Side-chain swaps in a nanobody against an Alcaligenes DUF3892 protein

The target is a DUF3892 domain-containing protein from Alcaligenes.

Target sequence: MAVSHHMPNDEGPNKNFMRWQMIEVAYVTKDMRRDPYERITHLGGAGWQRSQPDVVQQIEQGQEDYYILLDGIPAKLIVALSRFGAKYLKTELEVEEPHILLSLPSQAG

Starting nanobody (VHH), numbered sequentially along the chain: QLQLVESGGGLVQAGGSMRLSCAASRNVKLFLMGWHRQAPGKQRELVAKILNTYPEYADSVKGRFTISRDNTKNTVYLQMNSLKVEDTAVYYCAAFDLSRNVEYWGQGTQVTVSS

Predicted starting complex, target first:
């Protein structure tokens, strides 16, 4: 049995070596009081959860790459800049507002 | 199953250019595609990867190498410019089906950069 599911790590490896594997995001937690560009508070998947700012940092530092599966079709997460200058996450499929990411289930508990 | 066949390697002088091709036996539009390389006595390292239309590169090749794909030909390319002796390696094409967590590898093609 190969157990090679890749999970993010706060201490992340040195970015001198780019990673081949990508991390699947299966759910997002949301604060519905926030502007859609900042509404996602955390992202998560099997055995992991991480704040949106930490995921942004990992992507920008080249430490990890993230994707979602939309009906079996992968879409990469990218960092975008809102009209207010805040960094946020969207998929490569959205023009601006991260409506696909916002449509992911929330984690119960 | 998926078969990947690399071509385009060979001998090139430092400062030169070379394009590698990776022909896939079927459609790989939805796959994560990548080029890895392994120099003698060193670990295999990822050089470039592309998901859909979004490429990423190792720092050592940024600005010199370009990964691209032509889905009508089921082919992925690595354009290598400003080649250096340290780029000498066997280059491998890889495909990763993210939905099934399955990866496939080509046989590799030798790139030798002479000074």

Every structure and binding outcome here is a computed prediction, not a measurement.

1. The first variant combines K49->V in CDR2 with S99->D in CDR3 and is predicted to bind far more weakly than the starting design, which remains the baseline. Binder K49 originally lies against target W20, hydrogen-bonds to the backbone of target R19 and forms a salt bridge with target D65, while S99 only grazes target L69 and G72. The variant cannot be placed reliably on the target. Valine can make neither of the polar bonds of lysine, a plausible cause, although the new aspartate may also contribute.

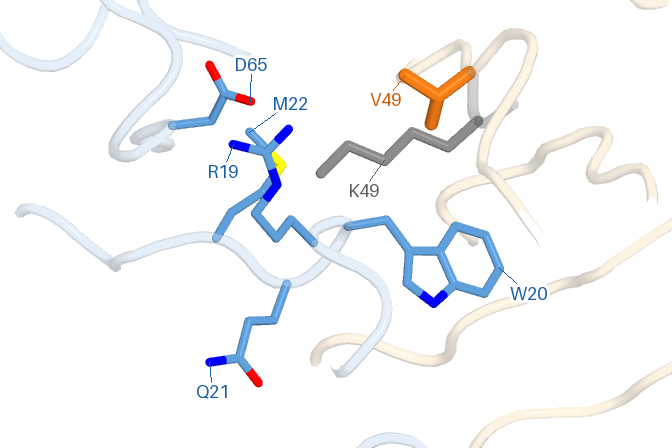
The K49->V swap beside target R19, W20, M22 and D65, with the old side chain in gray, the new one in orange and target residues in blue. The close-ups each come from a single predicted structure, whose polar contacts are dashed; the discussion ignores those that don't recur across predictions.

2. Swapping M33->V in CDR1 and L98->I in CDR3 gives a poorer predicted binder. Binder residue 33 only brushes target W20 in either form. L98 rests against target M22, Y67 and P74, whereas isoleucine keeps Y67 and P74 but misses M22. A side chain that branches nearer the backbone may fit this hydrophobic patch less well, though the two swaps are not separated.

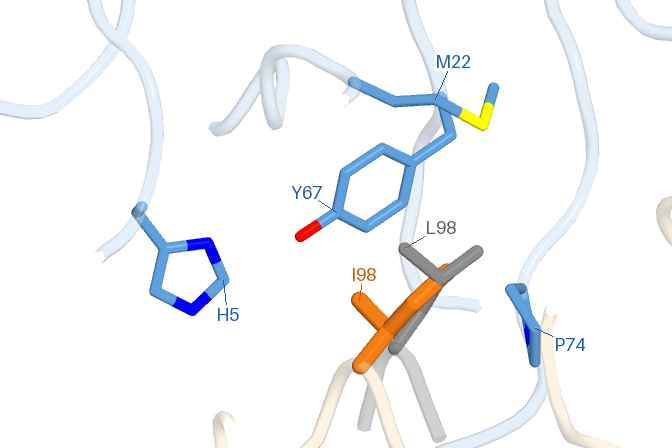
The L98->I swap with target H5, M22, Y67 and P74.

3. With E56->L in CDR2 and L98->V, the nanobody underperforms in silico. Binder E56 forms a salt bridge with target K76 while sitting near the like charge of target D65. Leucine removes both the attraction and the repulsion, leaving nonpolar contact with K76. Valine at 98, like isoleucine, loses target M22. Either swap could account for the decline.

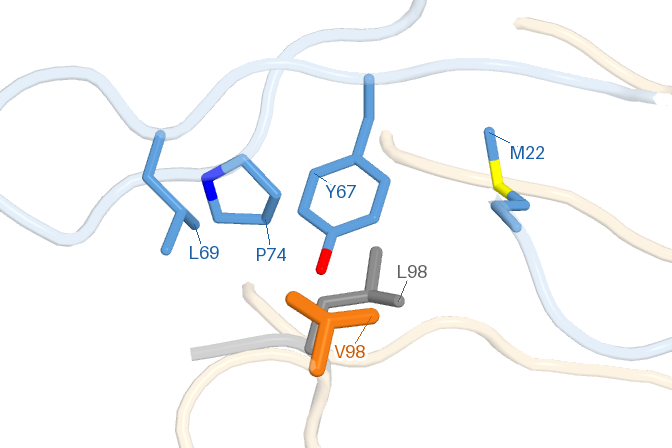
The L98->V swap among target M22, Y67, L69 and P74.

4. The single swap L98->Y is predicted to weaken binding. Tyrosine retains the contacts with target M22, Y67 and P74 and adds a hydrogen bond to the M22 backbone, but binder L32 loses its own contact with that methionine. The larger, more polar side chain may disturb its neighbours, and an added hydrogen bond need not bring a net gain.

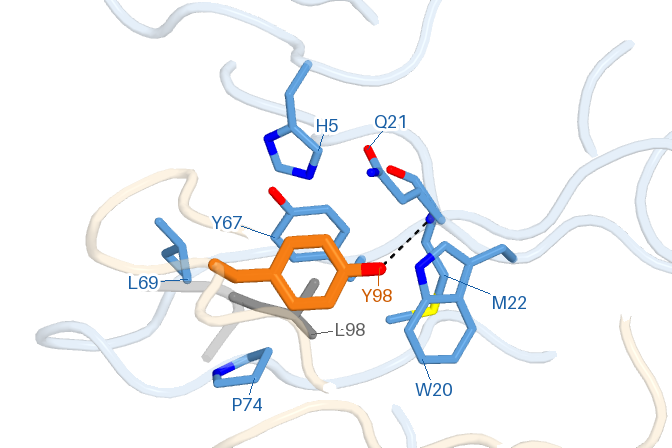
The L98->Y swap with nearby target residues, including W20, M22, Y67 and P74.

5. L32->A in CDR1 leaves predicted binding about the same, and the baseline is kept. Alanine still meets target W20 but no longer reaches M22, and the nanobody shifts its position. Binder K29 and L51 gain contacts with target I73 and A75, respectively, and T53 gains a backbone hydrogen bond to target E92. Meanwhile, binder K49 loses its salt bridge to target D65, N52 its hydrogen bond to target E92, and A94 its contact with target W20. These gains and losses may roughly cancel.

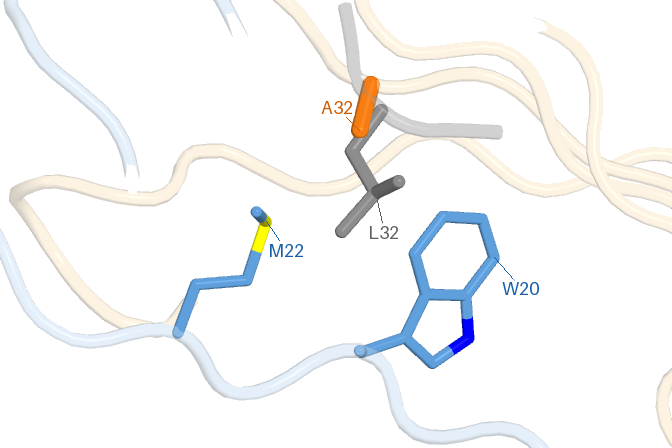
The L32->A swap beside target W20 and M22.

6. A variant carrying G34->V in CDR1 and S99->V is a much poorer predicted binder, with no dependable model of the complex. In the baseline, binder G34 lies at the edge of target W20, and S99 at the edge of target L69 and G72. There may be no room for a branched side chain in place of glycine, but the paired swaps leave this unproven.

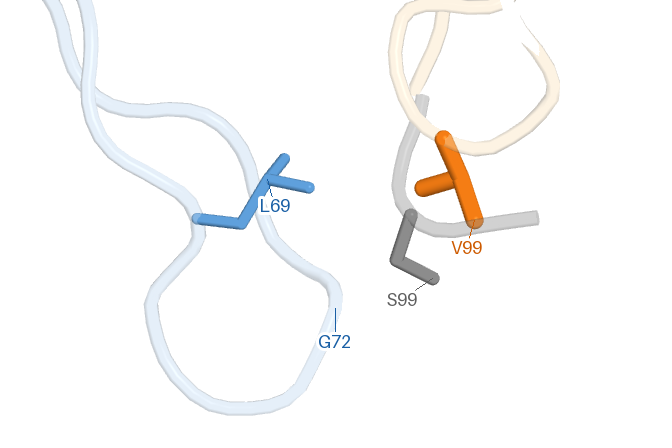
The S99->V swap near target L69 and G72.

7. M33->L makes no appreciable difference in silico and is not carried forward. Both side chains have only glancing contact with target W20, consistent with a conservative swap at a position that contributes little to the interface.

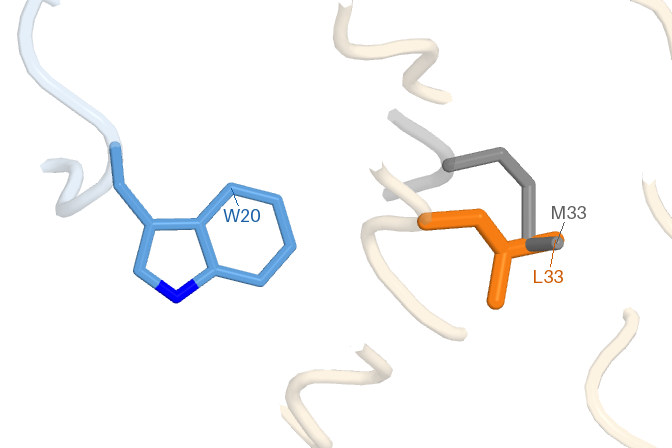
The M33->L swap with target W20.

8. The L98->A variant is predicted to bind more weakly. Alanine still touches target Y67 and P74 but falls short of M22. Because this swap stands alone, it suggests that the hydrophobic bulk of binder L98 is useful in covering this patch.

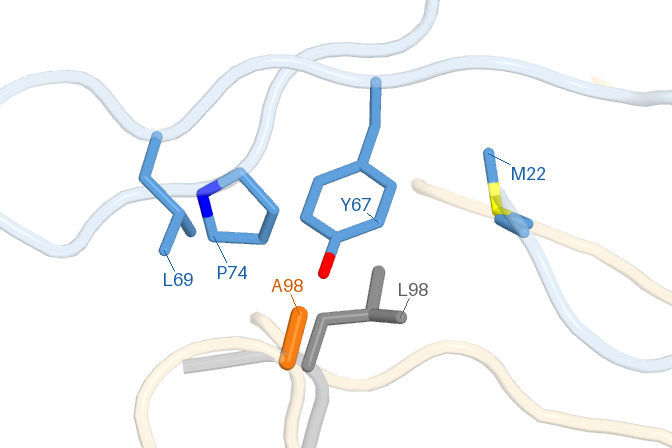
The L98->A swap alongside target M22, Y67, L69 and P74.

9. With F96->L in CDR3, the nanobody outperforms the starting design in silico and becomes the new baseline. Phenylalanine and leucine both lie against target W20, so the contacts alone do not explain the gain. One possibility is that a smaller side chain fits more easily beside a tryptophan already surrounded by binder L32, H36, L46, K49 and A94.

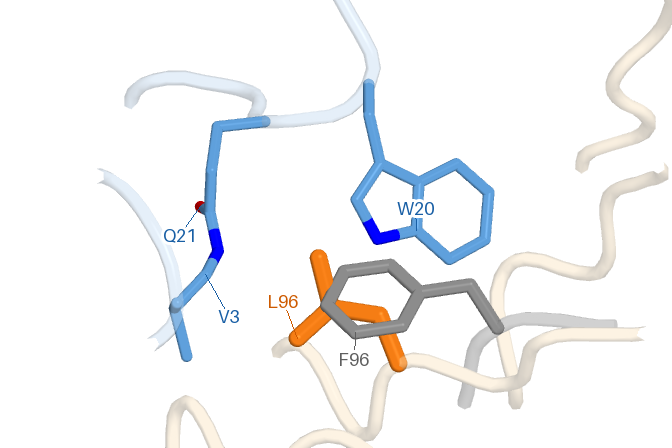
The F96->L swap with target V3, W20 and Q21.

10. Pairing K49->Y with L96->D sharply weakens predicted binding relative to the new baseline, and no reliable binding arrangement emerges. Binder K49 had contacted target M18 and W20 while bonding to the R19 backbone and D65, and binder L96 had rested on W20. Tyrosine cannot supply the salt bridge, and aspartate would put a negative charge beside the tryptophan ring. Either could be costly.

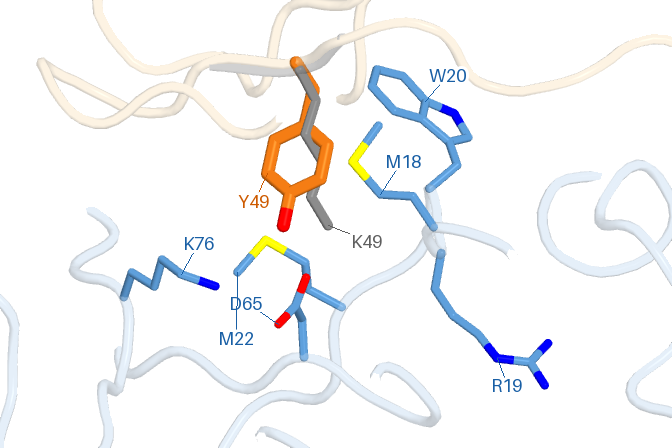
The K49->Y swap, with the variant laid onto the earlier design's pose, among target M18, R19, W20, M22, D65 and K76.

11. L98->R produces a far poorer predicted binder. Arginine keeps contact with target Y67 and P74 but loses M22, along with the backbone hydrogen bond that L98 makes to Y67 in this baseline. Binder L30 also parts from target I73, and N52 loses its hydrogen bond to target E92. A long, charged side chain appears ill suited to this largely nonpolar surface.

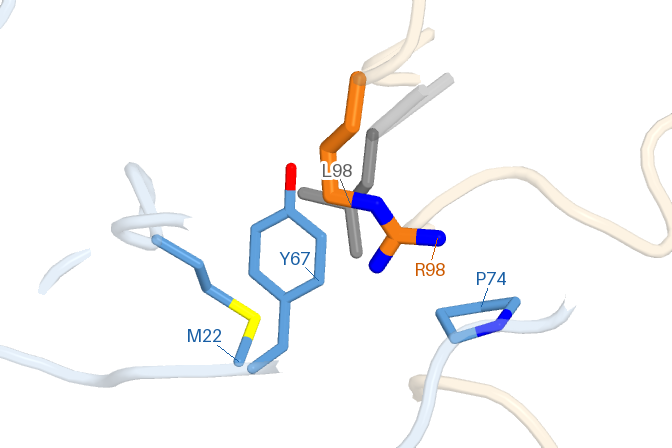
The L98->R swap beside target M22, Y67 and P74.

12. The combination of Y57->W in CDR2 and E103->F in CDR3 underperforms in silico. Binder residue 57 remains marginal to target M18. E103 only skims the target's N-terminal segment, W20 and Q21, whereas phenylalanine settles against target M7, P8 and W20. The nanobody shifts, separating binder L32 from target M22 and breaking the hydrogen bond from N52 to target E92, although binder E56 also moves clear of target D65. The new hydrophobic contacts may come at the expense of the established fit.

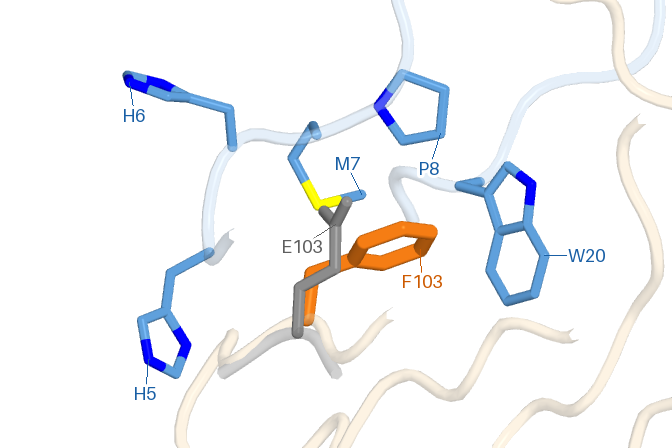
The E103->F swap, with the old binder laid onto the new pose, near target H5, H6, M7, P8 and W20.

13. After the swap L32->S, the nanobody is predicted to bind more weakly. Leucine lies against both target W20 and M22, while serine scarcely reaches W20. An added contact between binder E56 and target K76 does not make up the difference. Since alanine was tolerated on the earlier baseline, nonpolar contact with W20 may matter more here than side-chain length.

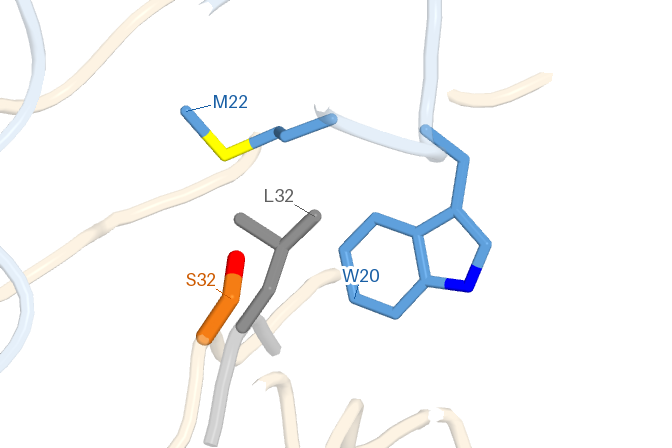
The L32->S swap with target W20 and M22.

14. Together, L32->F and L98->I underperform by a wide margin in silico. Phenylalanine preserves the contacts with target W20 and M22, but isoleucine loses M22 and the backbone hydrogen bond to target Y67. At target E92, the hydrogen bond from binder N52 gives way to backbone hydrogen bonds involving T53 and Y54, and binder L51 gains target A75. L98->I has already appeared in a poorer predicted binder, and crowding by the new ring may add to the cost.

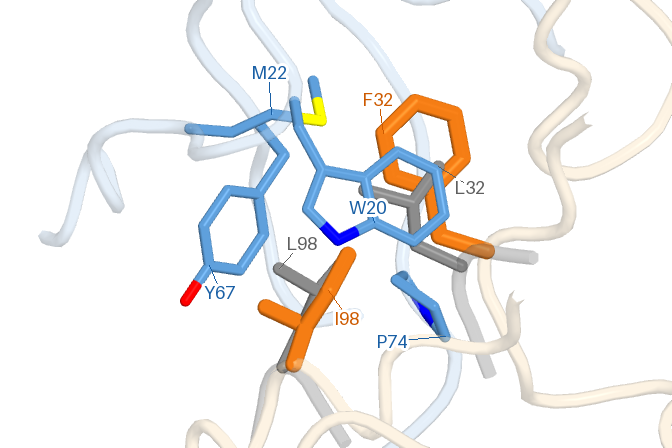
The L98->I and L32->F swaps among target W20, M22, Y67 and P74.

15. The variant with S99->G and E103->D is predicted to bind about as well as the baseline, which stays in place. Glycine gives up the contact that serine now makes with target L69 and only grazes Y67. Aspartate hydrogen-bonds to target W20, which glutamate merely brushes. Elsewhere, binder E56 gains close contact with target K76, while K49 loses it with target W20. The small changes may offset one another.

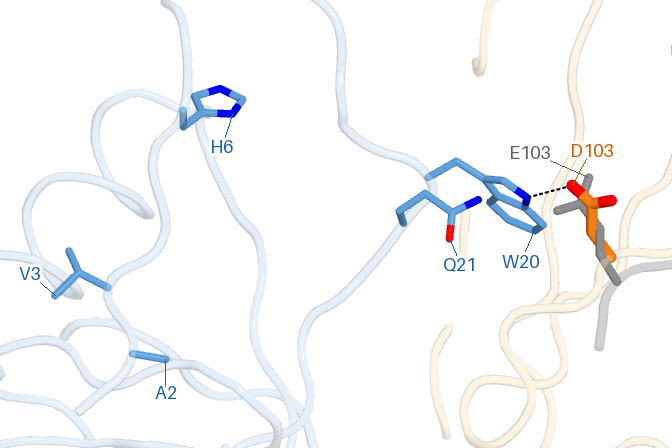
The E103->D swap near target A2, V3, H6, W20 and Q21.

16. Introducing G34->I and E103->Y gives much weaker predicted binding, and the complex cannot be modelled with confidence. Both original residues make only slight contact with the target, including W20, so lost contacts explain little. The result echoes the variant containing G34->V and suggests limited space at binder position 34, though tyrosine may share the responsibility.

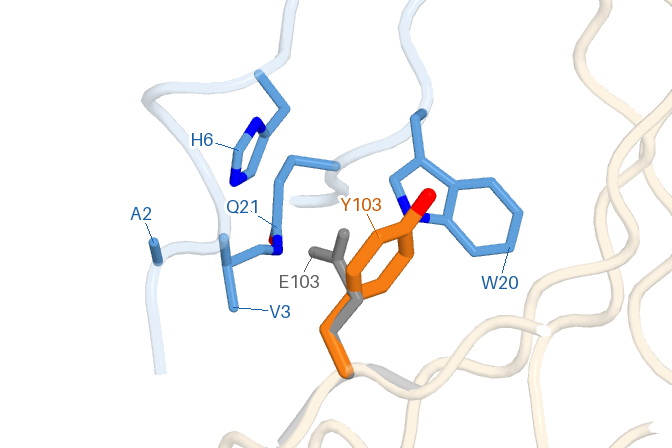
The E103->Y swap, with the variant laid onto the earlier design's pose, beside target A2, V3, H6, W20 and Q21.

17. L96->Q performs on a par with the baseline in silico and is not retained. Glutamine lies against target W20 as leucine does, so this position appears to accept a neutral polar side chain. Binder L98 loses its contact with target M22 without evident penalty, which suggests that this contact alone does not explain the earlier results at position 98.

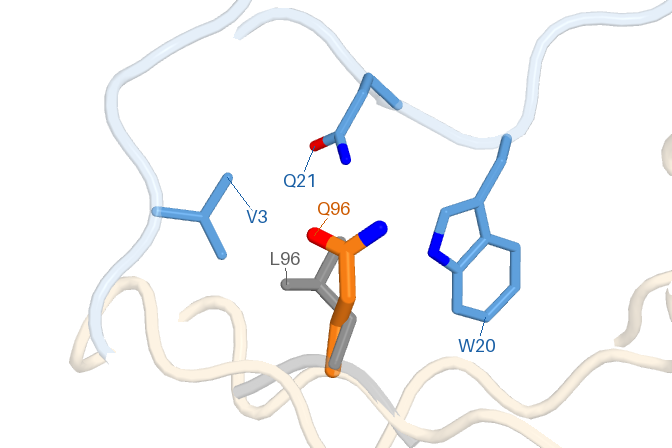
The L96->Q swap with target V3, W20 and Q21.

18. With L98->F, predicted binding is essentially unchanged, and leucine is kept. Phenylalanine covers target M22, Y67 and P74 but lacks the backbone hydrogen bond to Y67. Binder L30 gains contact with target P74, and N101 gains a hydrogen bond to the backbone of target V3. An aromatic ring is thus tolerated, hinting that the difficulty with tyrosine lay in its hydroxyl, although the baselines differ.

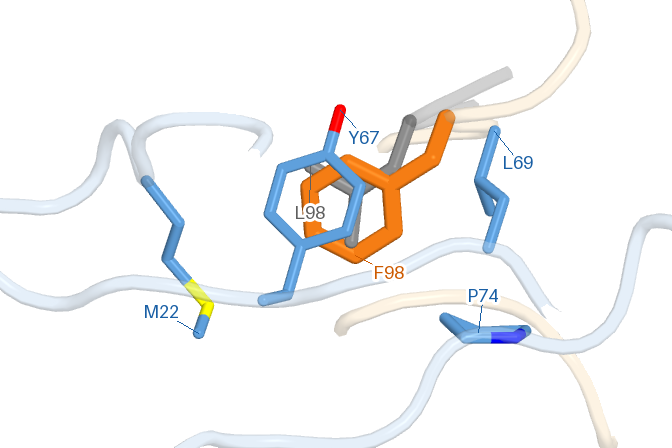
The L98->F swap among target M22, Y67, L69 and P74.

19. The variant combining E56->N and L96->A is predicted to bind more tightly and becomes the baseline. Asparagine replaces the salt bridge to target K76 with a hydrogen bond and removes the negative charge near target D65, plausibly keeping a polar partner for the lysine without the repulsion. Alanine still contacts target W20, while binder L98 loses target M22. Neither swap is tested alone, so the gain belongs to the pair.

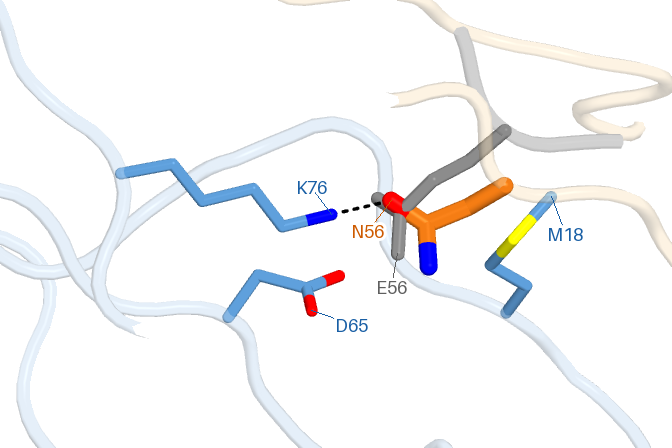
The E56->N swap beside target M18, D65 and K76.

The best design overall is variant 19, which differs from the start by E56->N and F96->A, the latter reached by way of leucine. It is predicted to bind far more tightly than the starting nanobody, and its interface is modelled with moderate confidence.

Final sequence: QLQLVESGGGLVQAGGSMRLSCAASRNVKLFLMGWHRQAPGKQRELVAKILNTYPNYADSVKGRFTISRDNTKNTVYLQMNSLKVEDTAVYYCAAADLSRNVEYWGQGTQVTVSS

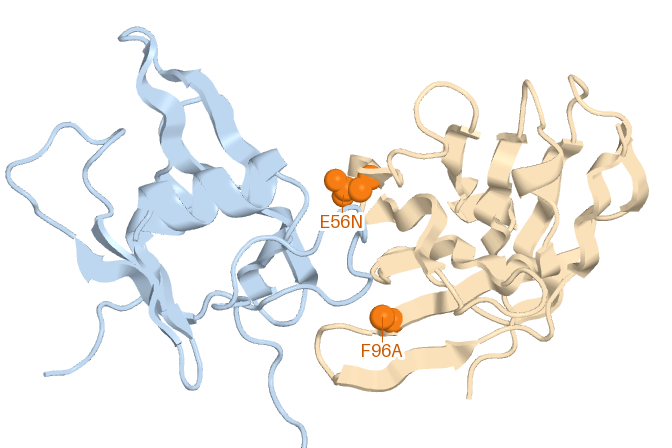
The whole final complex, with the target in pale blue, the binder in pale orange and the side chains changed by E56->N and F96->A as orange spheres.

The predictions favor a binder that surrounds target W20, here using L32, H36, L46, K49, A94 and A96, with a hydrogen bond from E103. Binder position 96 does best with an uncharged side chain smaller than phenylalanine, and position 32 with a modest nonpolar one such as leucine or alanine. The neighbouring target patch of M22, Y67 and P74 is covered by binder L51 and L98. Position 98 favors leucine or phenylalanine over alanine, tyrosine or arginine, and probably over valine and isoleucine.

Polar contacts from CDR2 complete the modelled interface. Binder K49 engages target D65 and the R19 backbone, N52 hydrogen-bonds to target E92, and a neutral hydrogen-bonding residue at 56 appears to suit the space near target K76 and D65. On the less direct evidence of paired swaps, the predictions also favor keeping K49 and G34, and avoiding a negative charge at 96 or aromatic side chains at 32 and 103.